The binder covered a mostly helical, strongly acidic surface of its target, a response regulatory domain-containing protein. Aspartate and glutamate side chains lined one helix alongside a serine and a threonine, and leucines and a proline offered nonpolar surface nearby.

Target sequence: MGKTILAVDDELQTRDFVSTVLEENGYTPVLAENGEEAMEIIRQNKPDLVILDIMMPKQSGIKMYRELKRTESFKDIPVIVCSGLPRRTYLRAQAALTETSGESVPEPDAYIEKPVTPERLEDTIKKVLG

Starting binder, a nanobody of 117 residues: EVQLVESGGGLVQPGGSLTLSCAASGFLISDAKMAWYRQAPGKKRELVAYIFWSGIIDYMKSVKGRFTISRDNAKNSVYLQMNSLRAEDTAVYYCAARRRGSYLIYWGQGTLVTVSS

Computed backbone of the complex, before any changes:
């Protein structure tokens, strides 16, 4: 059995793209439309990797990432952020939340700015999973 | 020669149900990603649902819970069960296929679904 990878994105076309790359490379995709659904899935069955779009409504992706990394049983799950949000803007948003909460989170295992090719996504997954 | 032939379209009242079928030939659907798209007049073609060779399924938000994609590998056919139909579901529905390991998309001719009182 191949590794299970959770893809979190609110757009069907993006989930289609990601799941296609996963299926062509022998991974088992699990799909979620938002951060709340994704966390419910993770609590039931931890994936080997999360691919996360943080440009989802109501900052769902940024908040999901923080919850994941602050939860002891889930903090070691690797995360690739794949988003149209520039990395610098993401880092500023996380810094603002750290300032408010007093708790920092680690940087994701990889950050890919969209648009992304199937080859770049595939290569990044392989690098992160080792 | 790859062919996809849709059937089952027609006129149905709001709240009604309809089953679309897509018969495939020239390849095995068990080795393909199968999908339904729709195109309403004056609008862009949009992805409705898909099923991978692995059995993984996904739906567009507005049809989730109302539509069910399924397949019968023995009959080499894909289906779209459409329940609780709304006027907004009126469109030409297209079956599409993408064979494993290929970027080519094959399209059927389309079947018209009209939801109207």
């Amino acid at each position: 059995m191949g590794k299970t990878i959770l893809a979190v994105d609110d757009e069907l076309q993006t989930r289609d793209f990601v799941s296609t790359v996963l299926e062509e490379n022998g991974y088992t995709p699990v799909l979620a439309e938002n951060g709340e659904e994704a966390m419910e899935i993770i609590r039931q069955n931890k994936p080997d990797l999360v691919i996360l779009d943080i440009m989802m409504p109501k900052q769902s992706g940024i908040k999901m990432y923080r919850e994941l990394k602050r939860t002891e049983s889930f903090k070691d799950i690797p995360v690739i952020v794949c988003s149209g949000l520039p990395r610098r803007t993401y880092l500023r948003a996380q810094a603002a939340l750290t300032e408010t909460s007093g708790e920092s989170v680690p940087e994701p295992d990889a950050y890919i700015e969209k648009p992304v090719t199937p080859e770049r996504l595939e290569d990044t997954i392989k690098k992160v999973l080792g | 020669e790859v062919q996809l032939v849709e059937s089952g379209g027609g006129l149905v009242q709001p709240g009604g149900s309809l089953t679309l079928s897509c018969a495939a030939s020239g390849f095995l659907i068990s080795d393909a990603k199968m999908a339904w798209y729709r195109q309403a007049p004056g609008k862009k073609r949009e992805l409705v649902a898909y099923i991978f060779w692995s059995g993984i399924i996904d739906y567009m938000k507005s049809v989730k819970g109302r539509f069910t994609i399924s397949r019968d590998n023995a009959k080499n056919s894909v289906y779209l069960q459409m329940n609780s139909l709304r006027a907004e579901d009126t469109a030409v529905y297209y079956c599409a296929a993408r064979r494993r390991g290929s970027y080519l998309i094959y399209w059927g001719q389309g079947t018209l679904v009209t939801v109207s009182s």

All structures and outcomes here were computed by modelling and rating the interface, not measured. Residues are numbered sequentially along each chain, not by an antibody scheme. Each step altered the working design, the best binder so far, and its replacements were carried forward only where stated.

## Step 1: Arg98 to Lys

Arg98, in the binder's CDR3 loop, formed a salt bridge with target Glu24. Replacing it with Lys made predicted binding much stronger, and the variant became the working design. Lys98 kept the bridge and also rested against target Thr20, which gained a hydrogen bond from binder Lys33. The slimmer cation probably fitted better beside the helix.

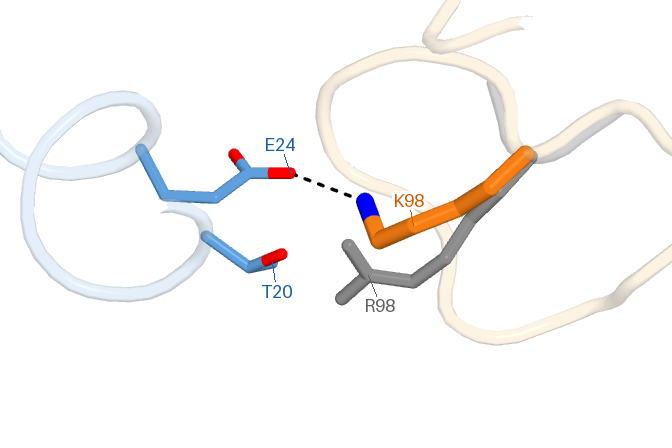
Arg98 to Lys near target Thr20 and Glu24, with the old side chain gray, the new one orange and target residues blue. Only one of the repeated predictions is pictured each time, with dashes for its possible hydrogen bonds; the discussion ignores those that don't recur across predictions.

## Step 2: Phe52 to Leu and Ile57 to Thr

In CDR2, Phe52 lay against target Ser19, Thr20 and Glu23, while Ile57 grazed target Leu31. With both replaced, predicted binding was stronger, and the pair was kept. Leu52 still met Ser19 and Glu23, Thr57 made no lasting contact, and the backbones of binder Trp53 and Ser54 gained hydrogen bonds to Glu23. The smaller leucine may have let the loop settle closer, though neither replacement was tested alone.

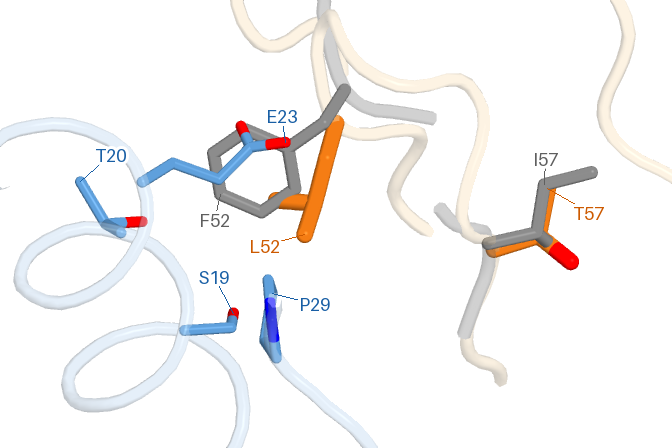
Phe52 to Leu and Ile57 to Thr, with target Ser19, Thr20, Glu23 and Pro29.

## Step 3: Tyr50 to Arg and Asp58 to Gly

Tyr50 of CDR2 pressed on target Leu12 and Asp16 and hydrogen-bonded to Ser19 and the backbone of Arg15 and Asp16. Binder Asp58 touched target Leu12 and Leu31 and paired with Arg15. Predicted binding became much weaker.

Arg50 bridged to Asp16 and kept the Ser19 bond, and binder Lys61 gained a salt bridge to target Asp10. However, the Arg15 bridge, much of the leucine packing and several backbone hydrogen bonds disappeared. The new charge pairs apparently could not repay those losses.

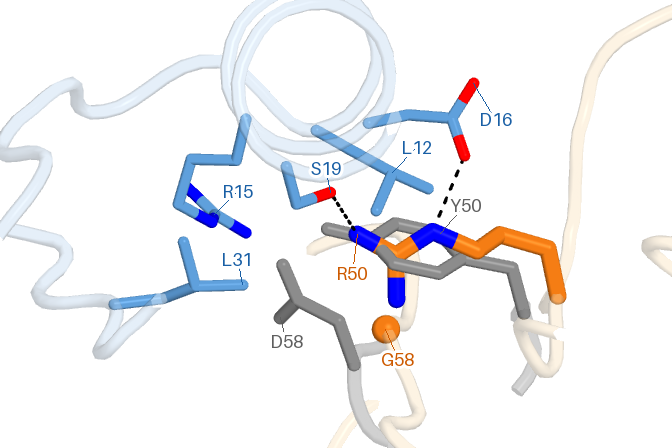
Tyr50 to Arg and Asp58 to Gly, with target Leu12, Arg15, Asp16, Ser19 and Leu31.

## Step 4: Lys33 to Asn and Tyr50 to Trp

Lys33, in CDR1, formed a salt bridge with target Asp16 and a hydrogen bond with Thr20, while Tyr50 held the same helix between Leu12 and Ser19. The double replacement left predicted binding much weaker. The variant could not be placed reliably on the target, so its contacts were unknown. Lost charge, added bulk or both could have been responsible.

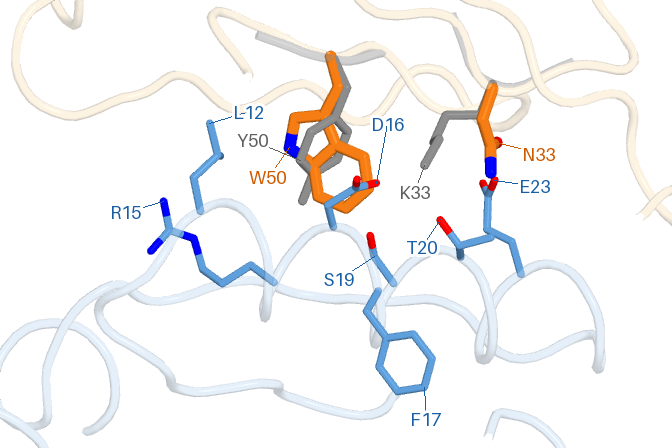
Lys33 to Asn and Tyr50 to Trp, overlaid on the working design's pose near target Leu12, Asp16, Ser19 and Thr20.

## Step 5: Trp53 to Ile and Ile56 to Val

Trp53 of CDR2 covered target Glu23 and Glu24, and Ile56 sat against target Pro29. Shrinking both gave weaker predicted binding. Ile53 retained only the backbone hydrogen bond to Glu23, and Val56 merely brushed Pro29 and Leu31. Reduced packing was the likely cause, although each position's share was unresolved.

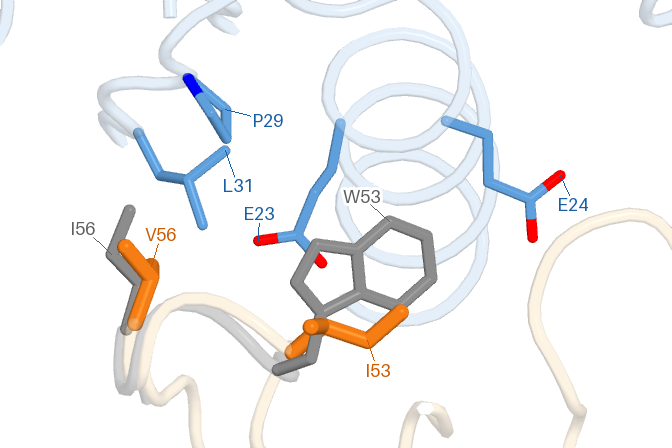
Trp53 to Ile and Ile56 to Val, with target Glu23, Glu24, Pro29 and Leu31.

## Step 6: Lys33 to His and Asp58 to Tyr

Both binder residues made salt bridges, Lys33 with target Asp16 and Asp58 with target Arg15. Binding was predicted to be much weaker after the replacements, and no dependable arrangement of the complex emerged. Tyrosine is uncharged and histidine mostly so at neutral pH, so both charge pairs were probably lost.

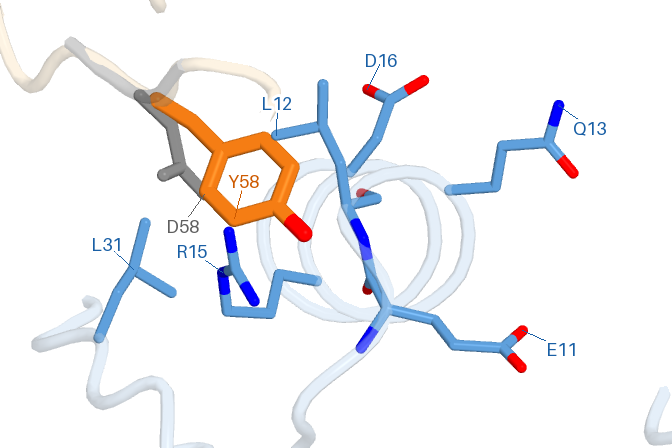
Asp58 to Tyr, overlaid on the working design's pose near target Leu12, Arg15 and Leu31.

## Step 7: Tyr103 to Pro

Tyr103 of CDR3 made only glancing contact with target Pro118. Proline left predicted binding about the same and was not adopted. It had no stable contact of its own, and the backbone hydrogen bond from binder Gly101 to target Glu24 was lost. Neither that bond nor the tyrosine ring seemed essential.

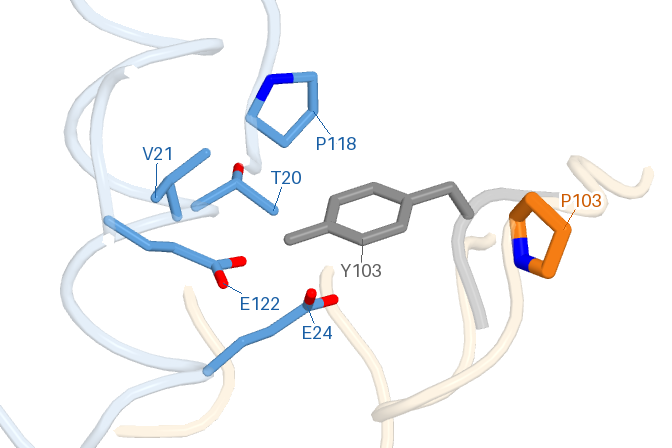
Tyr103 to Pro, with target Thr20, Glu24 and Pro118.

## Step 8: Arg100 to Thr

Arg100, also in CDR3, scarcely reached target Glu24. With threonine there, predicted binding was essentially unchanged, and the working design kept its arginine. Thr100 touched Glu24 just as lightly, suggesting that a charge near this acidic patch added little without a well-formed salt bridge.

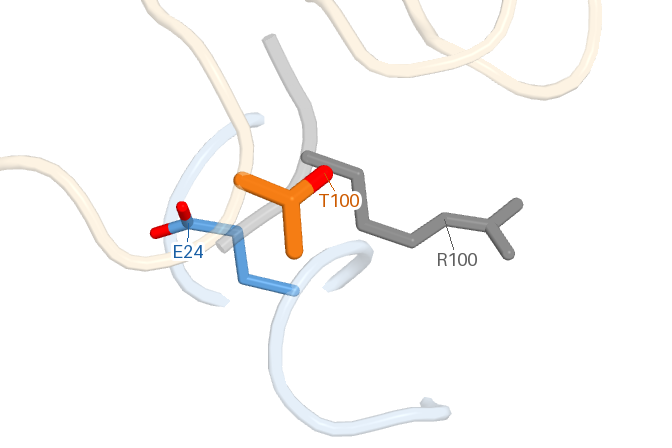
Arg100 to Thr, with target Glu24.

## Step 9: Lys98 to Ser

Binder Lys98 lay along target Thr20 and paired with Glu24. Much weaker predicted binding followed its replacement. Ser98 made no persistent contact, and binder Trp53 lost its backbone bond to target Glu23, although binder Tyr103 now leaned on Glu24. Serine presumably lacked the reach and charge that both lysine and arginine had supplied.

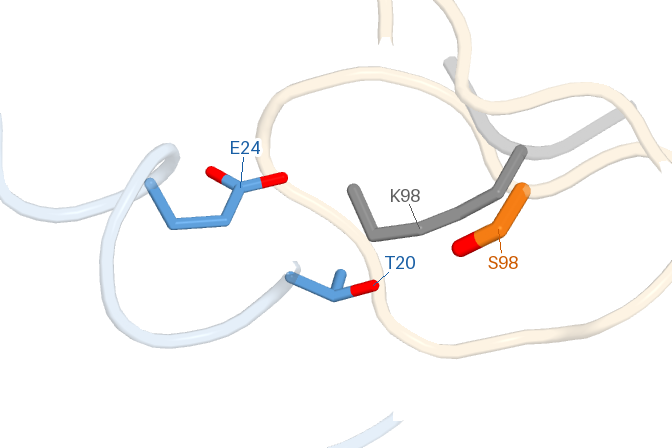
Lys98 to Ser, with target Thr20 and Glu24.

## Step 10: Leu52 to Asn and Asp58 to Trp

Binder Leu52 contacted target Ser19 and Glu23, while Asp58 engaged target Leu12, Arg15 and Leu31. This variant was predicted to bind much more weakly, and its position on the target was uncertain. A polar amide may have spoiled the packing at 52, or a bulky neutral ring may have been a poor substitute for the acid at 58.

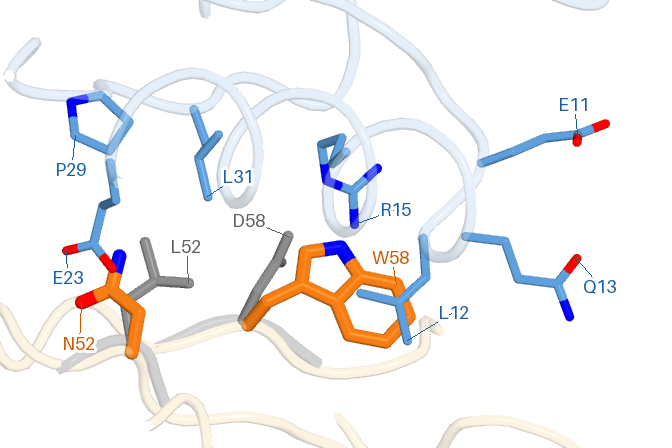
Leu52 to Asn and Asp58 to Trp, overlaid on the working design's pose near target Leu12, Arg15, Glu23 and Leu31.

## Step 11: Ile56 to Thr and Tyr103 to Arg

Ile56 supplied the binder's contact with target Pro29, whereas Tyr103 only skimmed target Pro118. Together the replacements weakened predicted binding. Thr56 shifted to target Leu31, which binder Tyr50 now also touched, and binder Leu52 reached Pro29. Arg103 found no steady partner. Since position 103 had tolerated proline, losing the nonpolar isoleucine seemed the likelier cause, but an effect of arginine could not be excluded.

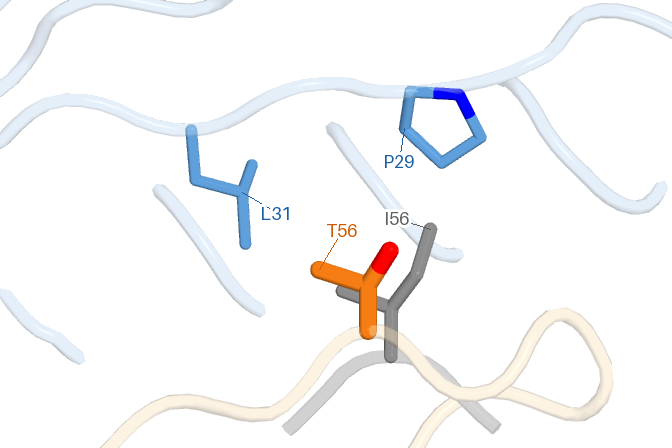
Ile56 to Thr, with target Pro29 and Leu31.

## Step 12: Lys33 to His

Binder Lys33, the partner of target Asp16 and Thr20, was now replaced alone. Predicted binding was much weaker. His33 held no stable contact, binder Trp53 and Ser54 lost their backbone bonds to target Glu23, and Trp53 came away from Glu24. A long cation at 33 thus appeared to help seat CDR2 as well. This replacement alone could have explained step 6.

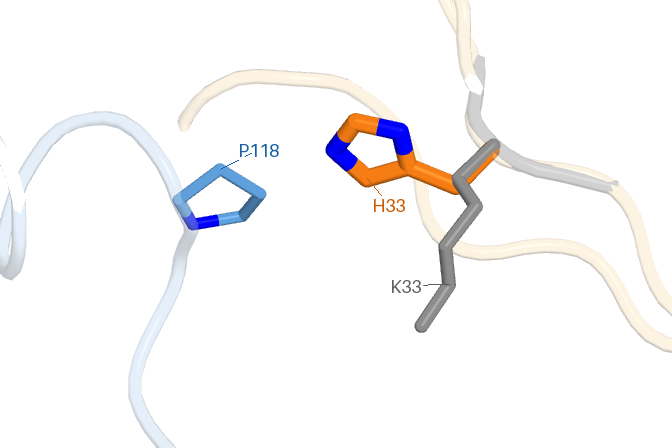
Lys33 to His, with the earlier binder overlaid on the new pose and target Pro118 drawn.

## Step 13: Tyr50 to Trp

Binder Tyr50 combined packing against target Leu12 and Asp16 with hydrogen bonds to Ser19 and the helix backbone. Tryptophan by itself made predicted binding much weaker, leaving no trustworthy model of the contacts. Its larger ring lacks a hydroxyl and probably could not reproduce tyrosine's fit. The result of step 4 therefore said little about Asn33.

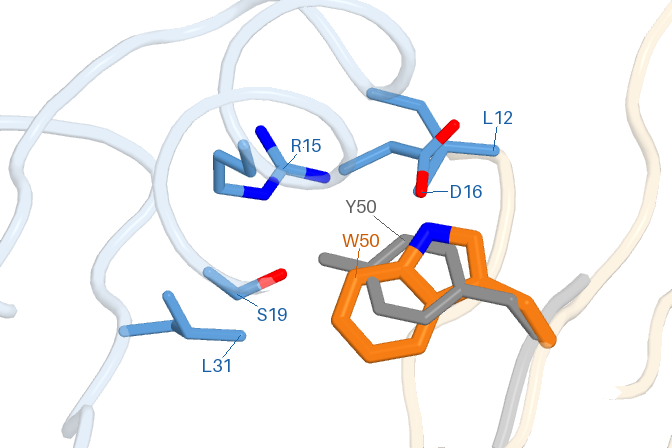
Tyr50 to Trp, with target Leu12, Arg15, Asp16, Ser19 and Leu31.

## Step 14: Leu52 to Pro and Ile56 to Arg

These nonpolar CDR2 residues rested on the target, Leu52 on Ser19 and Glu23 and Ile56 on Pro29. Replacing them greatly weakened predicted binding. Pro52 hardly met Glu23, and Arg56 only grazed target Leu31. Binder Lys33 and Lys98 gained polar contacts around target Asp16, but Tyr50 lost its bonds to the helix backbone and Trp53 its bond to Glu23. Proline may have distorted the loop, and arginine may have suited the nonpolar patch poorly.

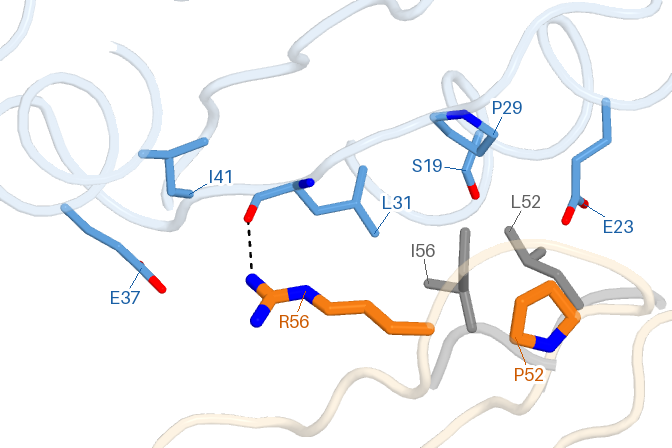
Leu52 to Pro and Ile56 to Arg, with target Ser19, Glu23, Pro29 and Leu31.

## Step 15: Lys33 to Arg and Arg99 to Gln

Binder Lys33 linked to target Asp16 and Thr20, while Arg99 of CDR3 lightly touched target Glu24. Predicted binding grew stronger, and both replacements entered the working design. Arg33 kept the Asp16 salt bridge without the Thr20 hydrogen bond, and Gln99 remained marginal. These contacts did not explain the gain, and neither replacement could be credited alone.

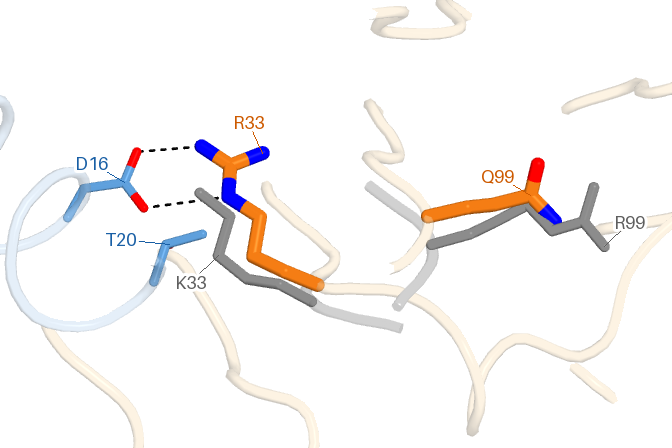
Lys33 to Arg and Arg99 to Gln, with target Asp16 and Thr20.

## The resulting design

The best design overall carried Lys33 to Arg, Phe52 to Leu, Ile57 to Thr, Arg98 to Lys and Arg99 to Gln. Its interface was modelled with confidence, and its predicted binding was much stronger than that of the starting nanobody.

Final sequence: EVQLVESGGGLVQPGGSLTLSCAASGFLISDARMAWYRQAPGKKRELVAYILWSGITDYMKSVKGRFTISRDNAKNSVYLQMNSLRAEDTAVYYCAAKQRGSYLIYWGQGTLVTVSS

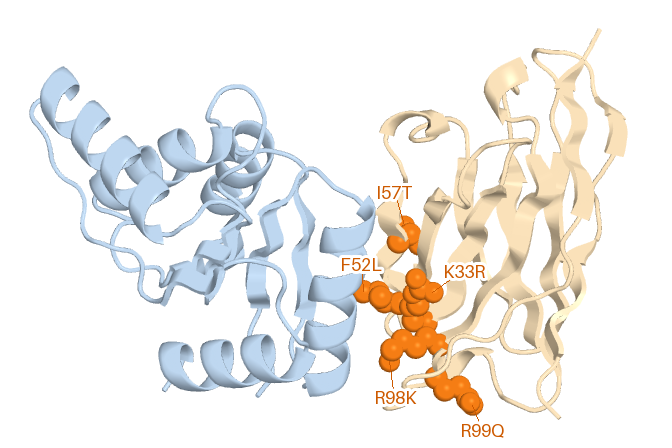
The final complex, with the target pale blue, the binder pale orange and side chains that differ from the start as orange spheres.

## What the target asked of a binder

The predictions favored long cations placed against the acidic helix: Arg or Lys at binder position 33 for target Asp16, and Lys in preference to Arg at 98 for target Glu24. Binder Asp58 and framework Lys64 added salt bridges to target Arg15 and Glu33, although Asp58 was never replaced alone and Lys64 was untested.

CDR2 carried most of the packing. The favored set was Tyr50 for its ring and hydroxyl, a medium-sized nonpolar Leu52, a broad Trp53 over target Glu23 and Glu24, and Ile56 against target Pro29. Positions 100 and 103 appeared more tolerant.

The clearest replacements to avoid were His at 33, Trp at 50 and Ser at 98. On the less direct evidence of paired replacements, the predictions also discouraged removing the acid at 58, shrinking 53 and 56, and putting Asn or Pro at 52 or a polar or charged side chain at 56.